The binder, a nanobody, covers a patch of strands and loops on the acyl-coenzyme A thioesterase THEM4 from Desulfuromonadia. This surface offers aromatic side chains for packing and exposed backbone for hydrogen bonds. All structures and binding effects here are computed predictions, not laboratory measurements.

Target: MLVKGVPFSAENHSHCVMCGELNPLSLRLNFVPDGSGAVSAFFQGNVLLQGYDGILHGGVISALLDSAMTHCLFHRKIEAVTGELLVKFAAPVPYNVWLTVRGWLVSATPPLHVLKAELLQAGAVMASADAKFMQRYQYNGQY

Starting nanobody: QVQLVESGGGLVQPGRSLRLSCAASGYISSDSPRAWYRQAPGKQRELVASILGRGSINYADSVKGRFTISRDNGKNTVYLQMNSLKPEDTAVYYCNVVTNKYWGQGTQVTVSS

This is the structural model for those sequences.
Amino acid sequence: MLVKGVPFSAENHSHCVMCGELNPLSLRLNFVPDGSGAVSAFFQGNVLLQGYDGILHGGVISALLDSAMTHCLFHRKIEAVTGELLVKFAAPVPYNVWLTVRGWLVSATPPLHVLKAELLQAGAVMASADAKFMQRYQYNGQY
Amino acid sequence: QVQLVESGGGLVQPGRSLRLSCAASGYISSDSPRAWYRQAPGKQRELVASILGRGSINYADSVKGRFTISRDNGKNTVYLQMNSLKPEDTAVYYCNVVTNKYWGQGTQVTVSS
């Protein structure tokens, strides 16, 4: 079976629970540069992603924020793993509303990358994250 | 499955205007967010403008004040009014239903003197 010569992040992330096309549980997030220096995706949850009744699970929020920062680095051709993730929850988020999740780079001293992310509902920041990512140099794309 | 068709692109001189349309070939909920994206040769696709649920509107910094997104919920159509066009606006423009990773053919906008 032949493996295509794809960018280092695409095929190794196809089963990602947040964005992978080959994962049936995937949230199918699509992060693109948003013209402000960040990458953004739109997301609407569902009943299966609740924590408390009516409320989007805090762990899902954390995963959305982490995914935004990871994809910010992917768009810069940097593959990295999360070393530290600090999430602040500003307000409860209904599970069924449209949200914007965005991530951006604050500073880079390779292999260390410092990023931030926000989850927005109608322009209001509902949660935010600060994170440190460590760049991977010998990624080999094994599945 | 809903198909989205972009139209209204063309070749224009700098400073001129174009209006892009995004028509749906099937039903789309009026609550669904709509967005315009663009991809210039050799560049990554980027978000240009979005209009979410209750009319929250956002623009990329490079187009603020020049571009206006609007929607006609009755016709299930989204528009992008592009004024004061610059050569750096040259790209293929796409509309998309935000959760759909499938992209249409787009409409070419070329701004050249």
């Amino acid at each position: 079976m032949l493996v295509k010569g794809v960018p280092f992040s695409a095929e190794n992330h196809s089963h990602c629970v947040m964005c992978g096309e080959l994962n049936p549980l995937s949230l199918r997030l699509n992060f693109v540069p948003d013209g402000s220096g960040a990458v953004s995706a739109f997301f609407q949850g569902n009943v299966l992603l609740q924590g408390y009744d009516g409320i989007l699970h805090g762990g899902v929020i954390s995963a959305l924020l982490d995914s935004a920062m990871t994809h910010c680095l992917f768009h810069r051709k940097i593959e990295a793993v999360t070393g530290e993730l600090l999430v602040k929850f500003a307000a409860p988020v209904p599970y069924n509303v449209w949200l914007t999740v965005r991530g951006w780079l604050v500073s880079a001293t390779p292999p260390l990358h410092v990023l931030k992310a926000e989850l927005l509902q109608a322009g209001a920041v509902m949660a935010s994250a600060d994170a440190k990512f460590m760049q991977r140099y010998q990624y080999n794309g094994q599945y | 499955q809903v198909q989205l068709v972009e139209s209204g692109g063309g070749l224009v001189q700098p400073g001129r205007s174009l209006r892009l349309s995004c028509a749906a070939s099937g039903y789309i909920s009026s609550d669904s967010p709509r967005a315009w994206y663009r991809q210039a040769p050799g560049k990554q696709r980027e978000l240009v403008a979005s209009i979410l649920g209750r009319g929250s509107i956002n623009y990329a910094d490079s187009v603020k004040g020049r571009f206006t997104i609007s929607r006609d919920n009755g016709k299930n159509t989204v528009y992008l009014q592009m004024n004061s066009l610059k050569p750096e606006d040259t790209a293929v423009y796409y509309c998309n239903v935000v959760t759909n990773k499938y992209w249409g053919q787009g409409t070419q906008v070329t701004v050249s003197s």

Numbering is sequential along each chain, with no antibody scheme. Initially, the binder's variable loops, CDR1 to CDR3, gather around target Phe42 and Trp98, while its framework lies along target Val32 to Gly35.

The first mutant changes binder Asp31 to Gly, Thr99 to Arg and Lys101 to His. Asp31 grazes target Trp98, Thr99 rests against it, and Lys101 hydrogen-bonds to the backbone of target Cys19 and Leu29. The combination seems to hurt predicted binding badly and is dropped. No reliable pose emerges. Histidine may lack lysine's reach, but no single mutation can be blamed.

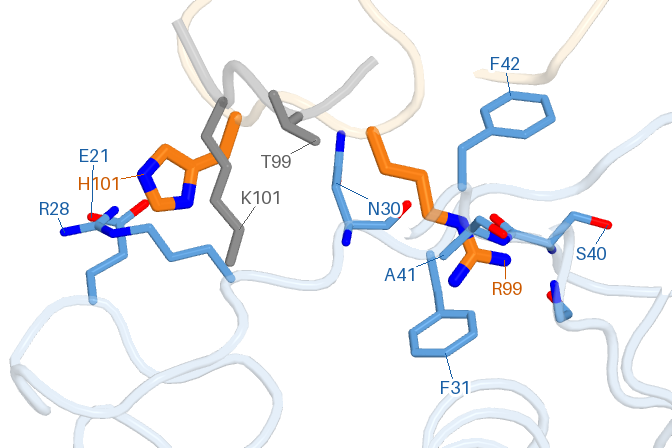
Lys101 to His and Thr99 to Arg on the earlier pose near target Glu21, Arg28, Asn30 and Phe42, with old side chains gray, new ones orange and target residues blue. In every panel, a dashed line is a polar contact in that particular model; the text follows the consensus of the predictions, so the two can differ.

Next, binder Leu52, a CDR2 residue lying against target Phe42, goes to Ile. Predicted binding comes out stronger than for the starting design, and the mutation is kept. Ile52 meets the same ring, while binder Lys101 loses its contact with target Asn30. The more constrained, beta-branched side chain may fit the ring better, though the contacts show no clear cause.

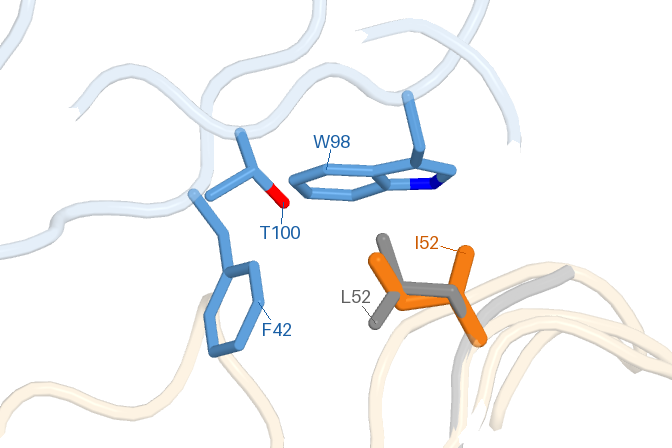
Leu52 to Ile beside target Phe42, Trp98 and Thr100.

Binder Ser32 to Gly, Ser56 to Glu and Val98 to Asn come together. Ser32 brushes target Trp98, Ser56 brushes target Ala122 and Gly123, and Val98 now has no consistent partner. The model suggests binding about equal to the best design so far, so none is kept. Glu56 packs against Ala122 and Gly123 and hydrogen-bonds to their backbone, while Gly32 and Asn98 only skim Trp98. Gains and costs may cancel.

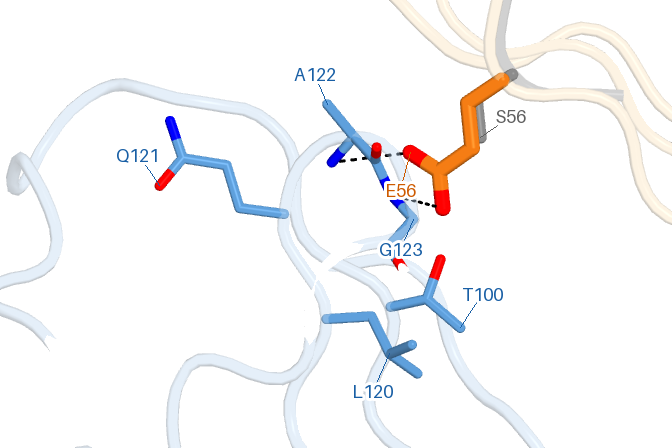
Ser56 to Glu near target Gln121, Ala122 and Gly123.

Binder Val98 to Asn is then tried alone, replacing the same unengaged CDR3 valine. In the prediction it seems to hurt greatly, and it is discarded. The binder can no longer be placed with confidence. Perhaps a polar amide here unsettles the loop unless other residues change with it.

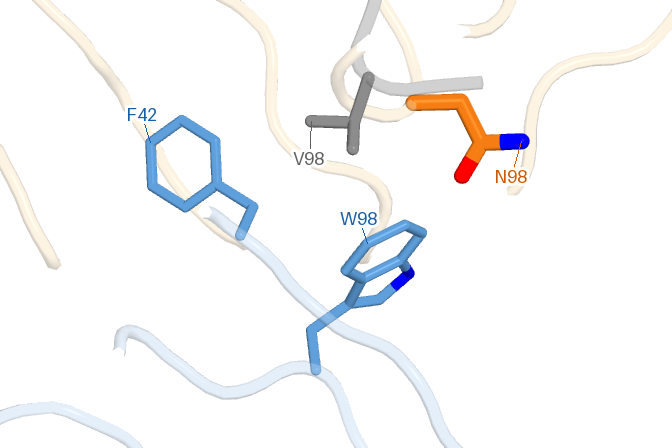
Val98 to Asn with target Phe42 and Trp98.

Another mutant pairs binder Val98 to Asn with Thr99 to Gly, removing a threonine that leans on target Trp98. Predicted affinity rises, and both mutations are carried forward. Asn98 now packs against Trp98, Gly99 lightly touches that ring and target Phe42, and binder Asn100 reaches target Asn30. Glycine's flexibility may let the loop accommodate Asn98, although Gly99 is not tested alone.

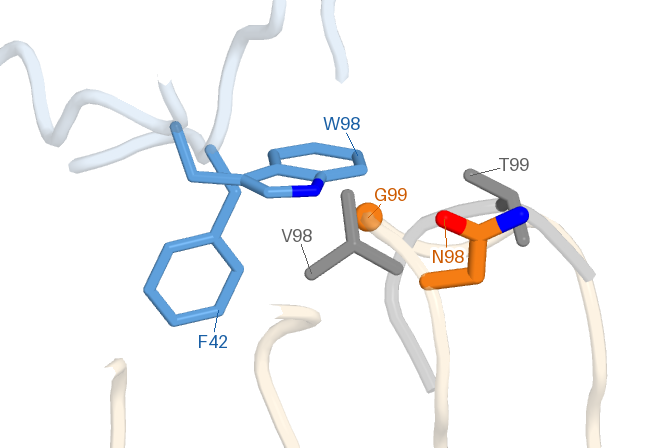
Val98 to Asn and Thr99 to Gly near target Phe42 and Trp98, with the old binder overlaid on the new pose.

Binder Lys101, which has no stable target contact in this pose, goes to Trp. Relative to the best design so far, computed affinity falls, so lysine stays. The indole lies against target Glu21 and Arg28, but binder Asn100 loses target Asn30. In this setting, fitting the large ring may cost the loop more than it returns.

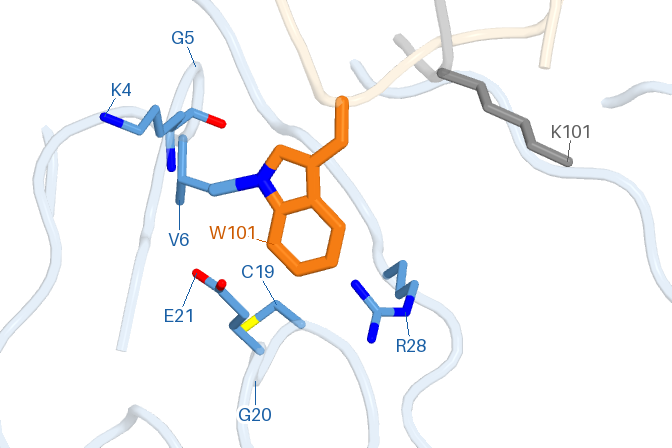
Lys101 to Trp near target Glu21 and Arg28, with the old binder overlaid on the new pose.

Binder Ala35 to Asp alters a CDR1 residue just within reach of target Phe42. This seems to damage predicted binding severely, and alanine is retained. The model finds no dependable pose. A plausible cause is the cost of stripping water from a carboxylate beside a hydrophobic ring.

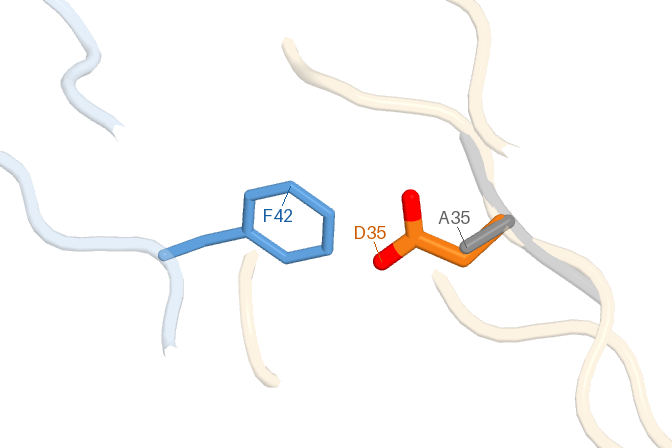
Ala35 to Asp on the earlier pose beside target Phe42.

The next mutant combines binder Ser32 to Phe with Asn100 to Ser. Ser32 grazes target Trp98, and Asn100 sits against target Asn30. Modelled binding comes out far weaker, and both are rejected. Yet Phe32 packs against Trp98, and binder Gly99 and Ser100 form backbone hydrogen bonds to Asn30. These contacts do not explain the loss.

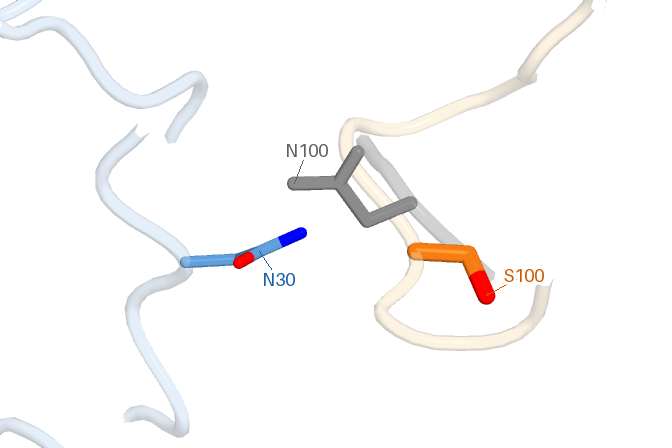
Asn100 to Ser beside target Asn30.

Binder Pro33 to Thr, Tyr59 to Asn and Asn100 to Tyr follow. Pro33 lies against target Phe42 and Trp98, Tyr59 has no regular contact, and Asn100 meets target Asn30. The model suggests much looser binding, so the set is dropped. No convincing complex forms. Losing proline's packing is one possible cause, but the three effects cannot be separated.

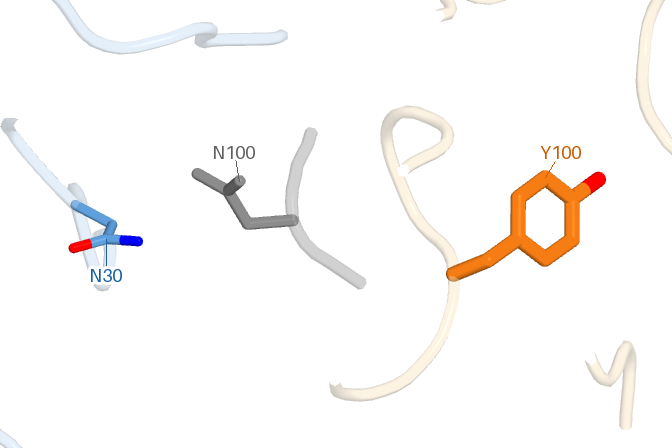
Asn100 to Tyr on the earlier pose beside target Asn30.

Binder Pro33 to Phe, on its own, replaces the same partner of the target's two rings. The change seems to hurt predicted binding heavily, and proline stays. Again the placement is uncertain. Hydrophobicity alone appears insufficient here, and proline's compact shape or its restraint of the CDR1 backbone probably matters.

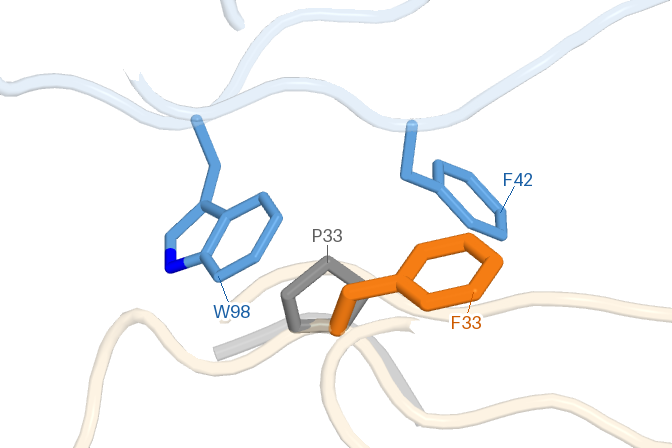
Pro33 to Phe on the earlier pose with target Phe42 and Trp98.

Binder Ala35 to Met is paired with Asn98 to Val. Ala35 skims target Phe42, and Asn98 rests on target Trp98. Predicted affinity falls, and neither is kept. Met35 packs against Phe42, while binder Val98 and Ile52 meet Trp98. However, binder Tyr37, Glu46 and Ser56 lose target Val32, Pro33 and Ala122, respectively. Extra packing at the rings may tilt the binder off its other supports.

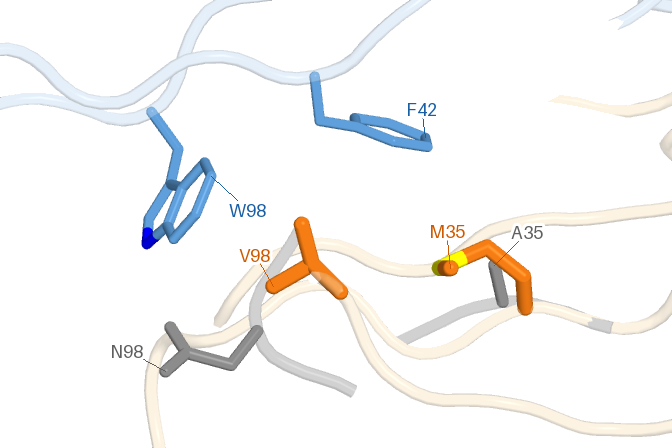
Ala35 to Met and Asn98 to Val with target Phe42 and Trp98.

Binder Ser56, now against target Ala122, goes to Glu by itself. Computed affinity stays about level with the best design so far, which keeps serine. Glu56 again hydrogen-bonds to the backbone of target Ala122 and Gly123, and binder Asn100 gains a bond to the backbone of target Arg28. These bonds may only replace ones otherwise made with water.

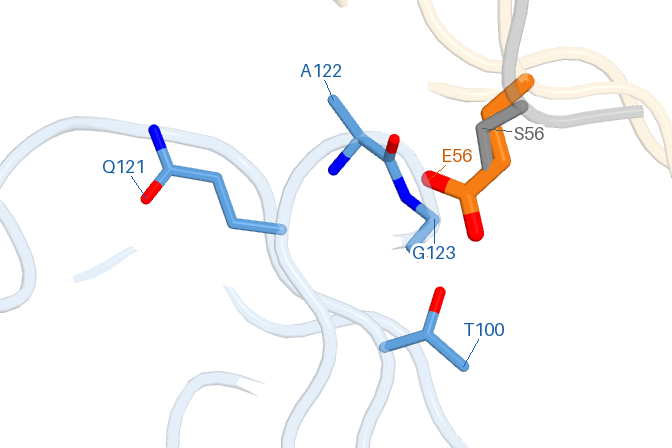
Ser56 to Glu beside target Ala122 and Gly123.

Binder Asp31 to Glu, Arg34 to Met and Lys101 to Trp are tried together. Asp31 brushes target Trp98, and the other two have no lasting target contact. The set seems to help predicted binding, and all three are carried forward.

Glu31 still only brushes Trp98, and Met34 has no steady partner. Trp101 settles among target Lys4, Val6, Pro7, Cys19, Glu21, Arg28 and Asn30, with hydrogen bonds to the backbone of target Gly5, Arg28 and Leu29. Binder Leu4 gains target Leu2, and binder Gly99 and Asn100 form backbone hydrogen bonds to Asn30, while Ser56 and Asn100 lose their earlier packing. Since Trp101 alone lowers predicted affinity, one or both CDR1 mutations may help indirectly, perhaps by letting CDR3 seat the indole more deeply.

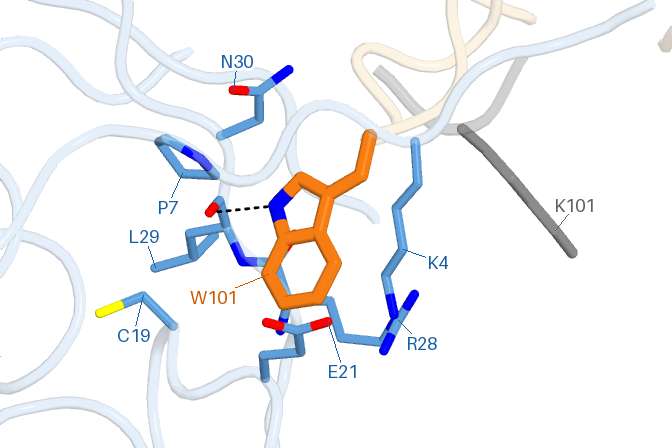
Lys101 to Trp among target Lys4, Pro7, Cys19, Glu21 and Arg28, with the old binder overlaid on the new pose.

Binder Asn98, which lies against target Trp98, goes to Leu. Predicted binding comes out far weaker than for the best design so far, so asparagine stays. Leu98 still touches the ring, but binder Gly99 loses its hydrogen bond to target Asn30. Asparagine may support a shape of this glycine-containing loop that the similarly sized, nonpolar leucine cannot.

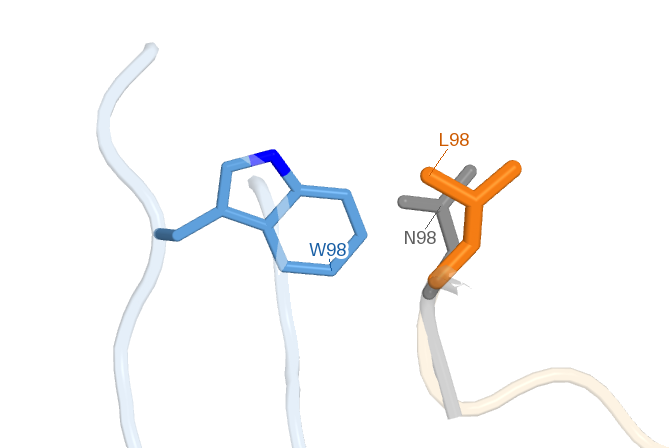
Asn98 to Leu beside target Trp98.

Binder Ser50 to Thr comes with Tyr102 to Trp. Ser50 touches target Phe42, while Tyr102 packs against target Leu2 and Lys4 and hydrogen-bonds to target Arg28. The modelled complex suggests much looser binding, and both are dropped. Thr50 keeps Phe42, and Trp102 adds target Val3 but lacks the Arg28 bond. Either the missing tyrosine hydroxyl or crowding by threonine's methyl group could be responsible.

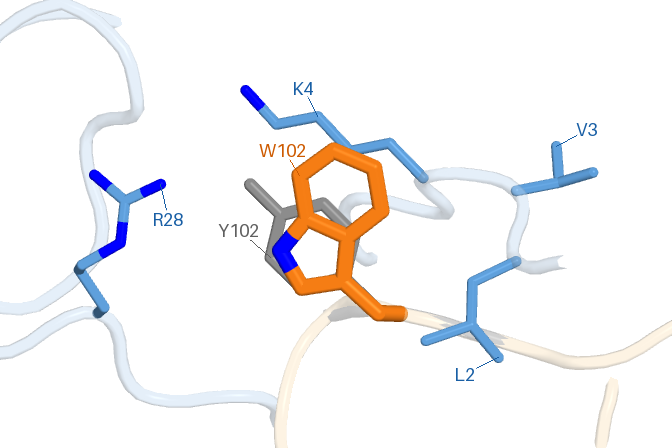
Tyr102 to Trp with target Leu2, Val3, Lys4 and Arg28.

The best design overall carries Asp31 to Glu, Arg34 to Met, Leu52 to Ile, Val98 to Asn, Thr99 to Gly and Lys101 to Trp. It is predicted to bind far better than the start, with a confidently modelled interface.

Final nanobody: QVQLVESGGGLVQPGRSLRLSCAASGYISSESPMAWYRQAPGKQRELVASIIGRGSINYADSVKGRFTISRDNGKNTVYLQMNSLKPEDTAVYYCNVNGNWYWGQGTQVTVSS

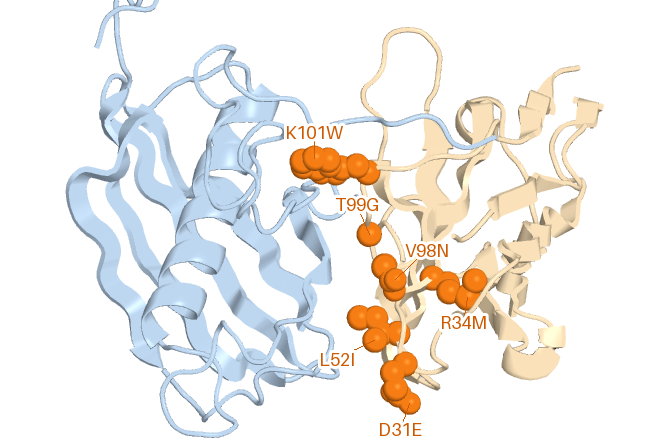
The whole final complex, with the target pale blue, the binder pale orange and side chains that differ from the start as orange spheres.

The predictions favor compact side chains around target Phe42 and Trp98: binder Pro33, Ala35, Ser50 and Ile52, with Asn98 accompanied by Gly99. Along the neighboring target loops, they favor backbone hydrogen bonds from binder Gly99 and Asn100 to target Asn30, followed by two aromatics able to hydrogen-bond, Trp101 and Tyr102. Trp101 is favored only in the mutant that also has Glu31 and Met34. The framework completes the interface, with binder Tyr37, Glu46, Leu47, Ala60 and Asp61 along target Val32 to Gly35, Gln44 at target His75, and Leu4 and Trp103 at the target's N-terminus.

The predictions argue against Phe at binder position 33, Asp at 35, Leu at 98, and Asn at 98 introduced alone, and they show no benefit from Glu at 56. Added contacts are a poor guide by themselves here, so a CDR3 mutation is best judged together with the rest of the binder's loops.